Client: The target is a WYL domain-containing protein from Alphaproteobacteria.

Its sequence: MEELICKAIQRRTRISFMYKGVRREVEPHLLGYDFRGKLTLSAWQLQGNSEEGFRNFHISEIAGIARGLIGFPRPRPGYNPNDQTIPQVVCRLGLHQVT

The starting nanobody: QVQLVESGGGLVQAGGSLRLSCAASGRTSSTADIGWFRQAPGKEREIVGAIDADLGWPYYADSVRGRVTISRDYAQNTVYLQMNSLKPEDTAVYYCAALRITNPGGFEPPERWDYWGQGTQVTVSS

Co-folded model of the target and the binder:
């Protein structure tokens, strides 16, 4: 799963998955280990159980990961590539817009 | 640069199966996502599915879901489109295309894809 998520970050591709019983569609921005050693995805949630915005997902709780059709050209507002809640980065989105 | 050559098209009866091949060559061809598109007469070119460069992670369009499989042979640098339960509506020219890792984003629209093959005709008779 780590490799798939890092690929989606590199390609700037939306993904979907089941998380805590709800299907989520997200734009993946950063994958890394939190202070508890949990591999955590920081992603902009487009569709799910709550309002649009950044959410953290423990990848151990992700099921049914699927590649989406739609890309995203730039980081979402509020993206922090140095997110202190995820100190050990595995992969992350760059700040530059792709065309 | 990437060069793409499709093969395996032809005439097939409805309910039949066909396997298309996309042979890729050239610099960076092994680091590109490969997609299959089709264009029926009078219609716009549409994605059928795609597969990533190194993980074998496919995408399938809803119109063909459950009827197609995309696989990649890294030794031959060839991507296959296996189509089953073919319908007359699947009649089209099928194209493979390459999307370089340096051109990230989604799979739509077709204009985002950097290199294209010449196409192979698939005709499904009733």
């Amino acid at each position: 799963m780590e490799e798939l998520i890092c690929k989606a970050i590199q390609r700037r591709t939306r993904i979907s998955f089941m998380y805590k019983g709800v299907r989520r569609e997200v734009e993946p921005h950063l994958l890394g280990y939190d202070f508890r050693g949990k591999l955590t995805l920081s992603a902009w949630q487009l569709q799910g159980n709550s309002e649009e915005g950044f959410r953290n997902f423990h990848i151990s709780e992700i099921a049914g990961i699927a590649r989406g059709l739609i890309g995203f050209p730039r980081p979402r507002p509020g993206y922090n590539p140095n997110d202190q809640t995820i100190p050990q980065v595995v992969c992350r989105l760059g700040l530059h817009q792709v065309t | 640069q990437v060069q793409l050559v499709e093969s395996g098209g032809g005439l097939v009866q409805a309910g039949g199966s066909l396997r298309l091949s996309c042979a890729a060559s050239g610099r960076t061809s092994s680091t590109a996502d490969i997609g299959w598109f089709r264009q029926a007469p009078g219609k716009e070119r549409e994605i059928v599915g795609a597969i990533d460069a190194d993980l074998g992670w496919p995408y399938y369009a809803d119109s063909v879901r459950g009827r197609v499989t995309i696989s990649r042979d890294y030794a031959q640098n060839t991507v296959y489109l296996q189509m089953n339960s073919l319908k007359p509506e699947d009649t089209a020219v099928y194209y493979c295309a390459a999307l370089r890792i340096t051109n990230p984003g989604g799979f739509e629209p077709p204009e985002r894809w950097d290199y294209w093959g010449q196409g192979t005709q698939v005709t499904v008779s009733s």

Consultant: Every structure and binding outcome here is a computed prediction, and nothing is measured.

Client: Numbering sequentially along each chain, what's the effect of the binder swaps A53L/P104T/P109S?

Consultant: Positive, by prediction, so this mutant becomes the incumbent, the design to build on. In CDR3, P104 rests against target R11 and V98, whereas threonine only grazes them. Positions 53 and 109 make no lasting contact before or after. Elsewhere, binder D52 gains a salt bridge to target K7. Removing two prolines may let the loop settle differently, but no single swap can take the credit.

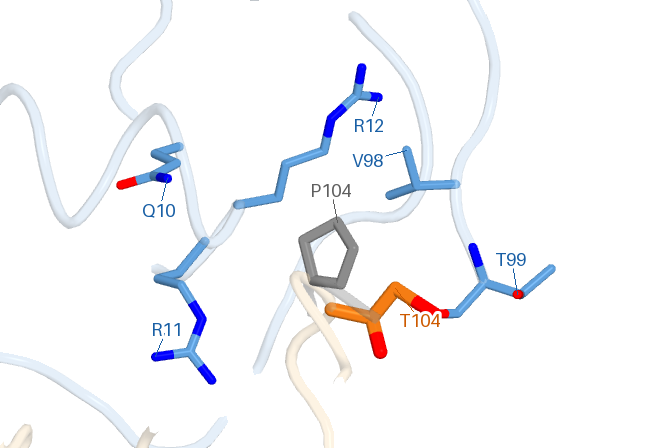
P104T beside target R11, V98 and T99, with the old side chain gray, the new one orange and target residues blue. The close-ups each come from a single predicted structure, whose polar contacts are dashed; a bond that most other predictions lack is treated as absent in the text.

Client: Is the interaction likely to be reinforced by D33N/Y59F/T104S?

Consultant: No, likely badly undermined, with no reliable binding mode predicted. In CDR1, D33 forms salt bridges with target R11 and R67, which neutral asparagine cannot do. That is a plausible cause, though binder Y59 also loses its hydroxyl beside target R67 and L69.

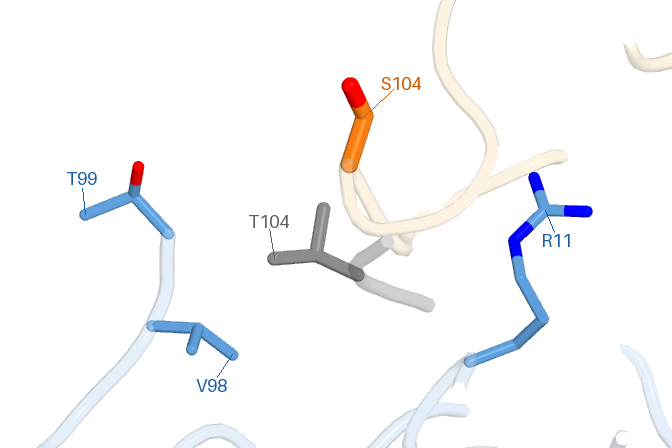
T104S laid onto the incumbent's pose, near target R11, V98 and T99.

Client: Does Y59W/G105H bind more tightly or more loosely than the incumbent?

Consultant: More loosely, as modelled. Tryptophan keeps the tyrosine's neighbours and adds target G68, while histidine reaches target P73, V98 and T99, beyond glycine's light contacts. Yet binder D52 loses its salt bridge to target K7, so the added bulk may shift the binder away from a better fit.

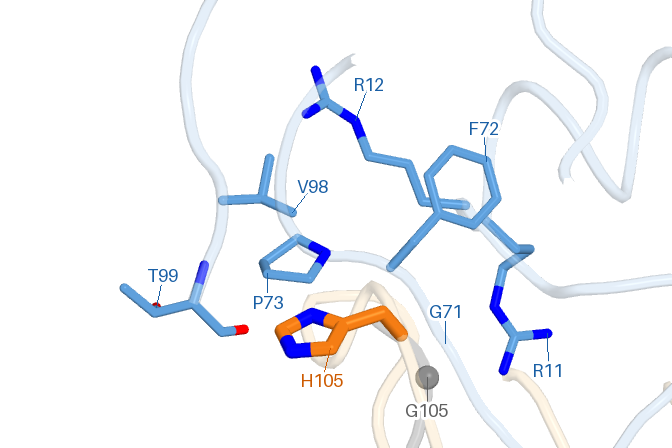
G105H among target G71, P73, V98 and T99.

Client: Tell me whether A32Q/D33Q/D52V affects binding.

Consultant: It seems to: predicted binding weakens sharply, and no dependable complex emerges. Binder A32 only brushes target R11, but D33 and D52 between them pair with target K7, R11 and R67. Removing both acids probably leaves that positive patch poorly matched.

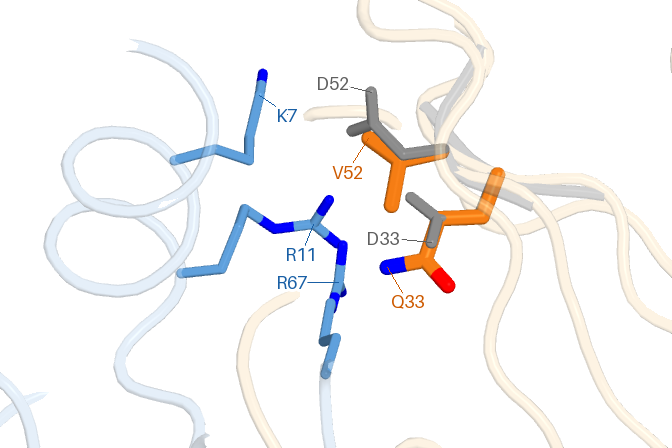
D52V and D33Q laid onto the incumbent's pose, with target K7, R11 and R67.

Client: What does D52Y/Y59L/G105N do to binding?

Consultant: Negative, strongly so, and the prediction cannot place the binder with confidence. Tyrosine cannot replace the salt bridges from binder D52 to target K7 and R11. Losing the ring at 59 and the flexible glycine at 105 may add to the damage.

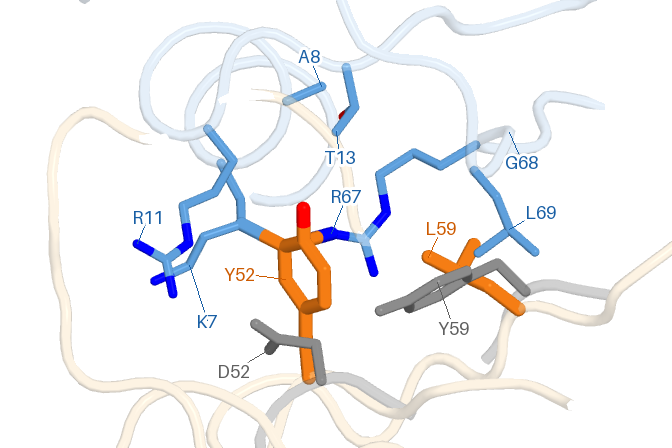
D52Y and Y59L near target K7, R11, R67 and L69.

Client: Is D52W/Y59M/G105N likely to reinforce the interaction?

Consultant: No, it is predicted to undermine it severely. Tryptophan lies against target K7, A8, R11 and R67, methionine keeps the tyrosine's partners, and asparagine reaches target P73. The salt bridges from position 52 are gone, however, which suggests that packing is a poor substitute for charge here.

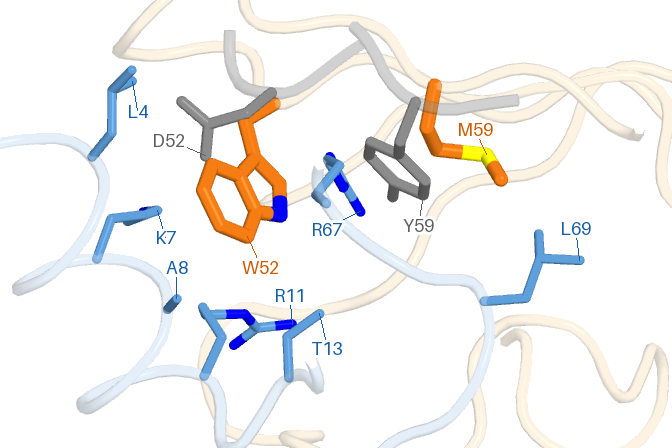
D52W and Y59M near target K7, A8, R11, R67 and L69.

Client: Does G106S/F107V bind more tightly or more loosely?

Consultant: More tightly, by prediction, and it becomes the incumbent. Where glycine hardly meets the target, serine sits against target I70 and hydrogen-bonds to the backbone of G71. Valine gives up phenylalanine's contacts with target R11 and T13, but leans on L69 and keeps the backbone hydrogen bond to it. Together they seem to fit CDR3 more closely along this target loop.

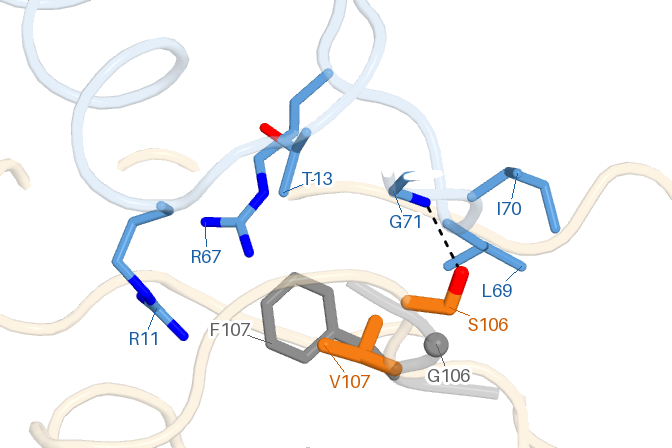
F107V and G106S with target R11, T13, L69, I70 and G71.

Client: Tell me whether D54N/Y59R/L99M changes how it binds.

Consultant: It seems to: expected binding falls steeply, with no trustworthy pose. Binder D54 loses the charge that pairs with target K7, and arginine at 59 would bring a positive charge near target R67. Either could hurt. Binder L99 only skims target R11, making it a less obvious suspect.

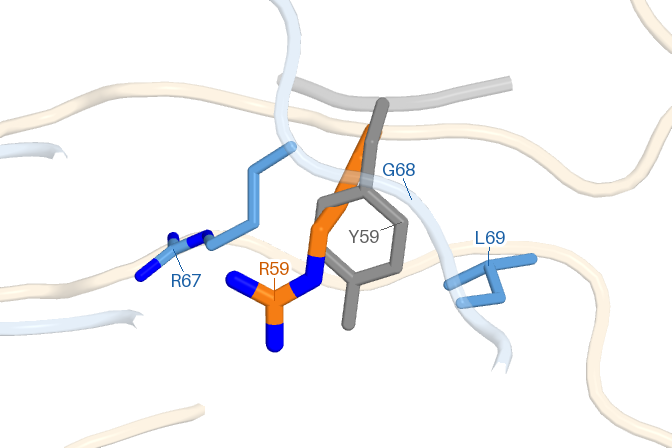
Y59R beside target R67, G68 and L69.

Client: What's the effect of A32G/L55I/S106F?

Consultant: Negative, as computed. Positions 32 and 55 keep their contacts. Phenylalanine at 106 spreads over target G71, F72, P73 and T99, but gives up serine's hydrogen bond to G71 and its contact with I70. The small polar residue may suit this spot better, though the swap isn't isolated.

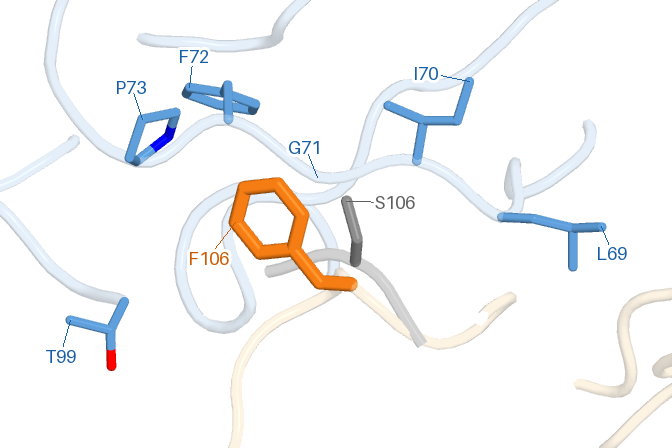
S106F among target I70, G71, F72, P73 and T99.

Client: Is the interaction likely to be reinforced by Y59R/G105L?

Consultant: No, the prediction has it greatly undermined. Binder Y59 hydrogen-bonds to target R67, whereas arginine puts a like charge close to both R67 and R11. Leucine reaches target P73, V98 and T99, and binder D52 loses its salt bridge to R11. Repulsion is a likely contributor, perhaps along with bulk at 105.

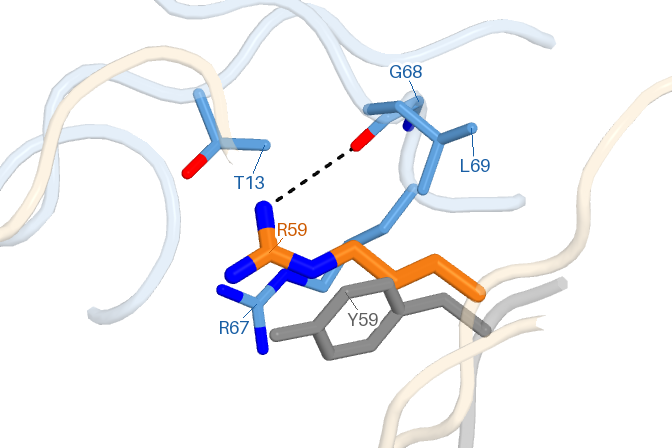
Y59R near target T13, R67, G68 and L69.

Client: Does L55V/Y59K/S106K hold the target more tightly or more loosely?

Consultant: Far more loosely, by prediction, with no convincing pose. Valine shortens the side chain that covers E3, L4 and K7 on the target's helix. The lysines replace two hydrogen-bonding residues and add positive charge facing an already basic site. Any of these could contribute.

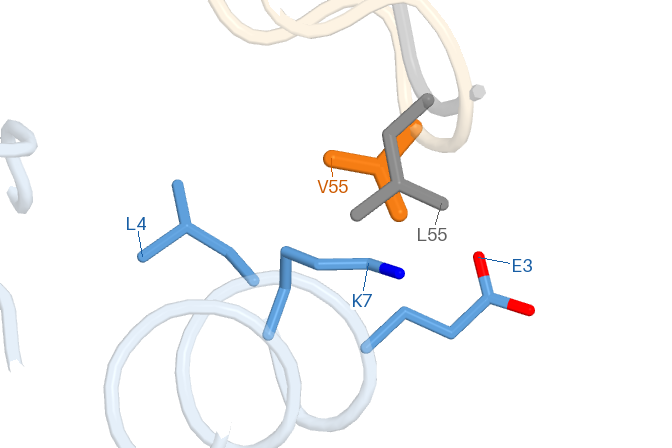
L55V beside target E3, L4 and K7.

Client: Tell me whether V107G alone affects binding.

Consultant: It seems to: modelled binding weakens. The backbone hydrogen bond to target L69 survives, but the side-chain packing against it disappears, and binder D33 and D52 lose their salt bridges to target R11. Valine probably supplies useful hydrophobic contact and steadies the loop.

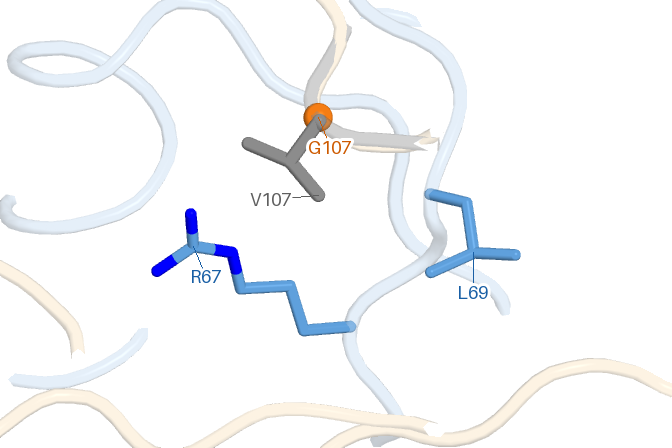
V107G beside target R67 and L69.

Client: What's the effect of A32Q/W57F?

Consultant: Negative, as predicted. In CDR2, W57 spans target L4, A66 and R67, while phenylalanine reaches only L4. Binder L55 also slips off L4, and Y59 loses its hydrogen bond to R67. Glutamine gains contact with target R11, but the smaller ring plausibly costs more than that offers.

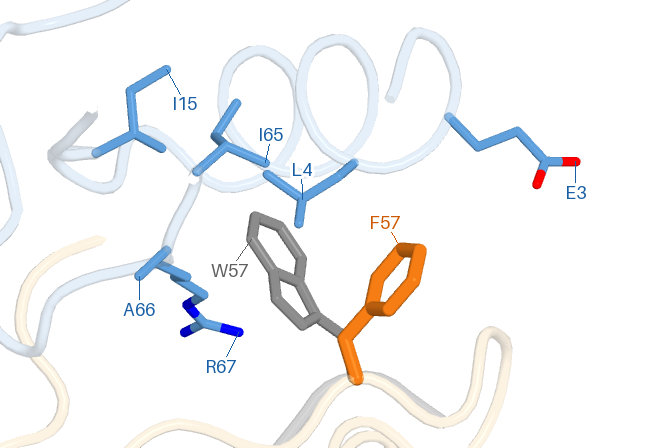
W57F among target L4, I15, A66 and R67.

Client: Is T104S by itself likely to reinforce the interaction?

Consultant: No, predicted binding is left about as it is, and the incumbent stays. Threonine now rests on target R11, and serine merely grazes it, at little apparent cost. This suggests that the earlier D33N/Y59F/T104S mutant suffers mainly from its other swaps.

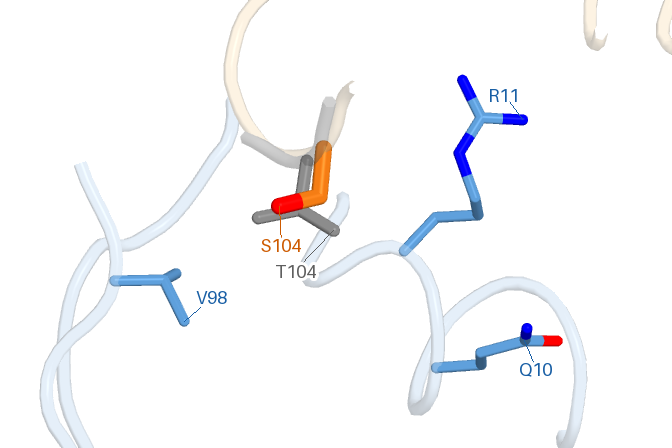
T104S near target Q10, R11 and V98.

Client: Does T104I bind more tightly or more loosely than the incumbent?

Consultant: More tightly, as modelled, and it takes over as incumbent. Isoleucine lies against target R12 as well as R11, probably using the nonpolar stretches of those arginines. Binder I101 gains a backbone hydrogen bond to target R11, and binder R112 bonds to the backbone of target T99. The gain comes even though binder D33 and D52 lose their salt bridges to R11, so those particular pairings look dispensable.

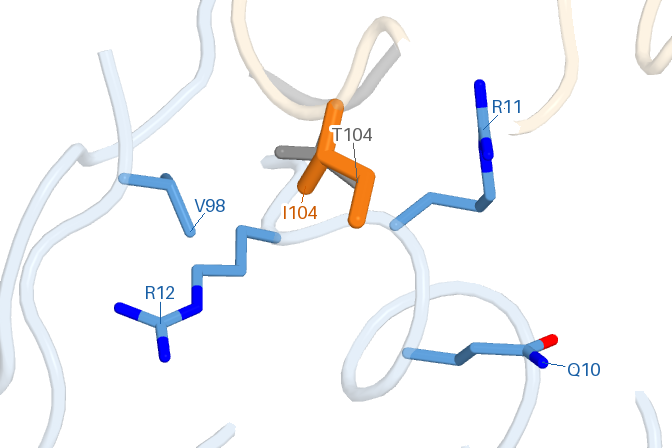
T104I near target Q10, R11, R12 and V98.

Client: Tell me whether A32Y/N103R/I104P affects binding.

Consultant: It seems to: computed binding weakens. Tyrosine finds no stable contact, and arginine loses the backbone hydrogen bond that N103 makes to target R11 while adding positive charge nearby. Proline still touches target R11 and R12, and the two salt bridges to R11 return, so the contacts only partly explain the decline.

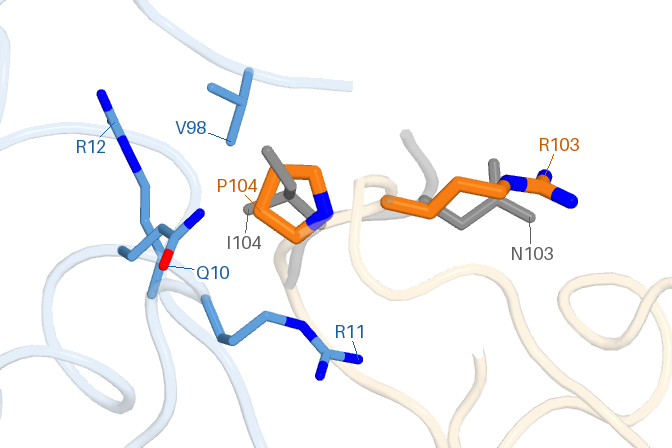
I104P and N103R near target R11, R12 and V98.

Client: What's the effect of I101E?

Consultant: Neutral, by prediction, so isoleucine stays. Both residues hydrogen-bond to target R11 through the backbone, which may be why the side chain matters little. The added acid finds no salt bridge.

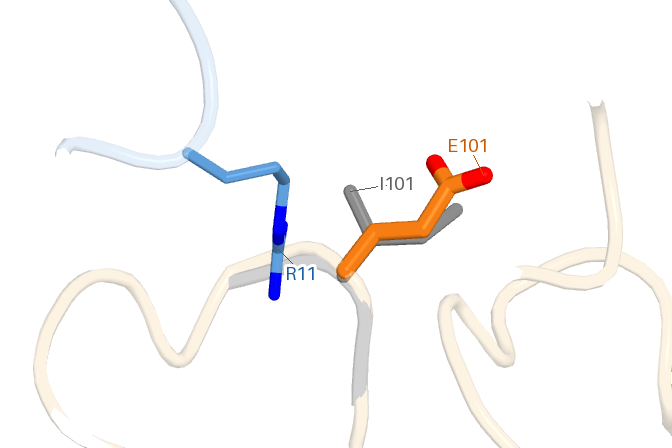
I101E beside target R11.

Client: Is the interaction likely to be reinforced by D52Y/E108Y?

Consultant: No, likely heavily undermined, with no credible complex predicted. The binder gives up the acid at 52 that pairs with target K7, and another at 108 that lies against target L69. Position 52 is the stronger suspect, since every mutant altering it fares very poorly, though always alongside other swaps.

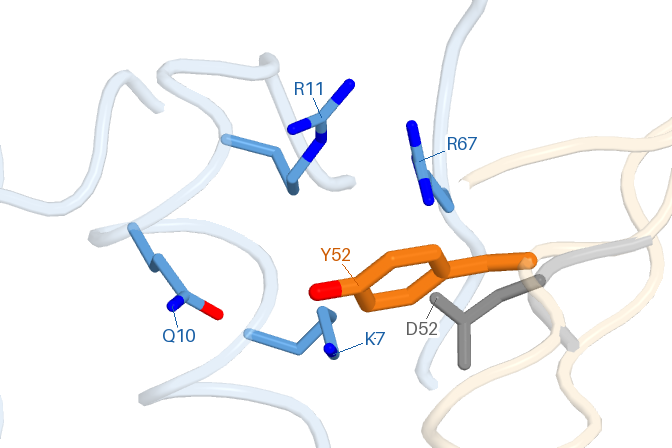
D52Y laid onto the incumbent's pose, with target K7, Q10, R11 and R67.

Client: Does L55Y bind more tightly or more loosely?

Consultant: More loosely, in the prediction. Leucine covers target E3, L4 and K7, while tyrosine touches only E3. Binder D52 and D54 also stop packing against K7, and W57 loses target A66. The ring seems to fit poorly against the helix and unsettle its CDR2 neighbours.

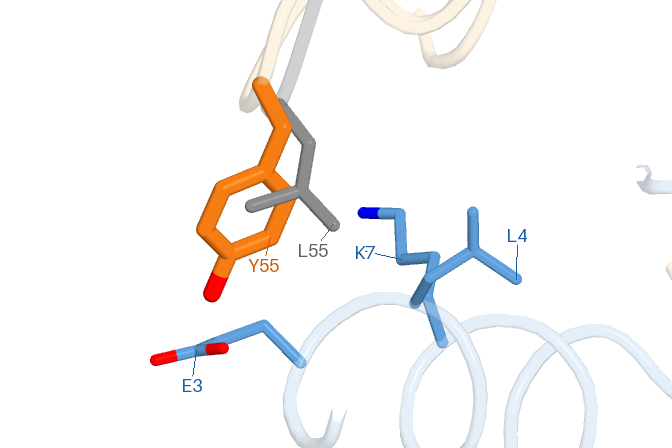
L55Y beside target E3, L4 and K7.

Client: Which design comes out best overall?

Consultant: The one carrying A53L/P104I/G106S/F107V/P109S relative to the start. It is predicted to bind far better than the starting nanobody, with a confidently modelled interface.

Its sequence: QVQLVESGGGLVQAGGSLRLSCAASGRTSSTADIGWFRQAPGKEREIVGAIDLDLGWPYYADSVRGRVTISRDYAQNTVYLQMNSLKPEDTAVYYCAALRITNIGSVESPERWDYWGQGTQVTVSS

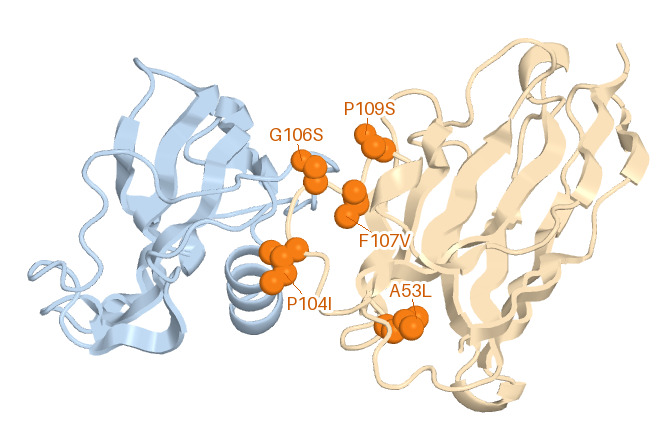
The final complex, with the target pale blue, the binder pale orange and side chains that differ from the start as orange spheres.

Client: What does this target want from a binder?

Consultant: The predictions favor acids facing its basic patch, with binder D33 at target R67, and D52 and D54 at target K7. Beside them they favor leucine at 55 against the helix, tryptophan at 57 spanning target L4, A66 and R67, and tyrosine at 59 over target R67 and L69. Of these, only position 55 is tested alone.

In CDR3, they favor hydrophobic isoleucine at 104 against target R11 and R12, glycine at 105 with its backbone bond to R11, a small hydrogen-bonding serine at 106 by target G71, and valine at 107 on target L69.

They disfavor mutants that remove the three acids, add positive charge at 59, 103 or 106, shrink 57, strip the side chain from 107, or put bulk at 55, 105 or 106. Touching more of the target does not by itself improve predicted binding, and matching charge and shape appears to matter more.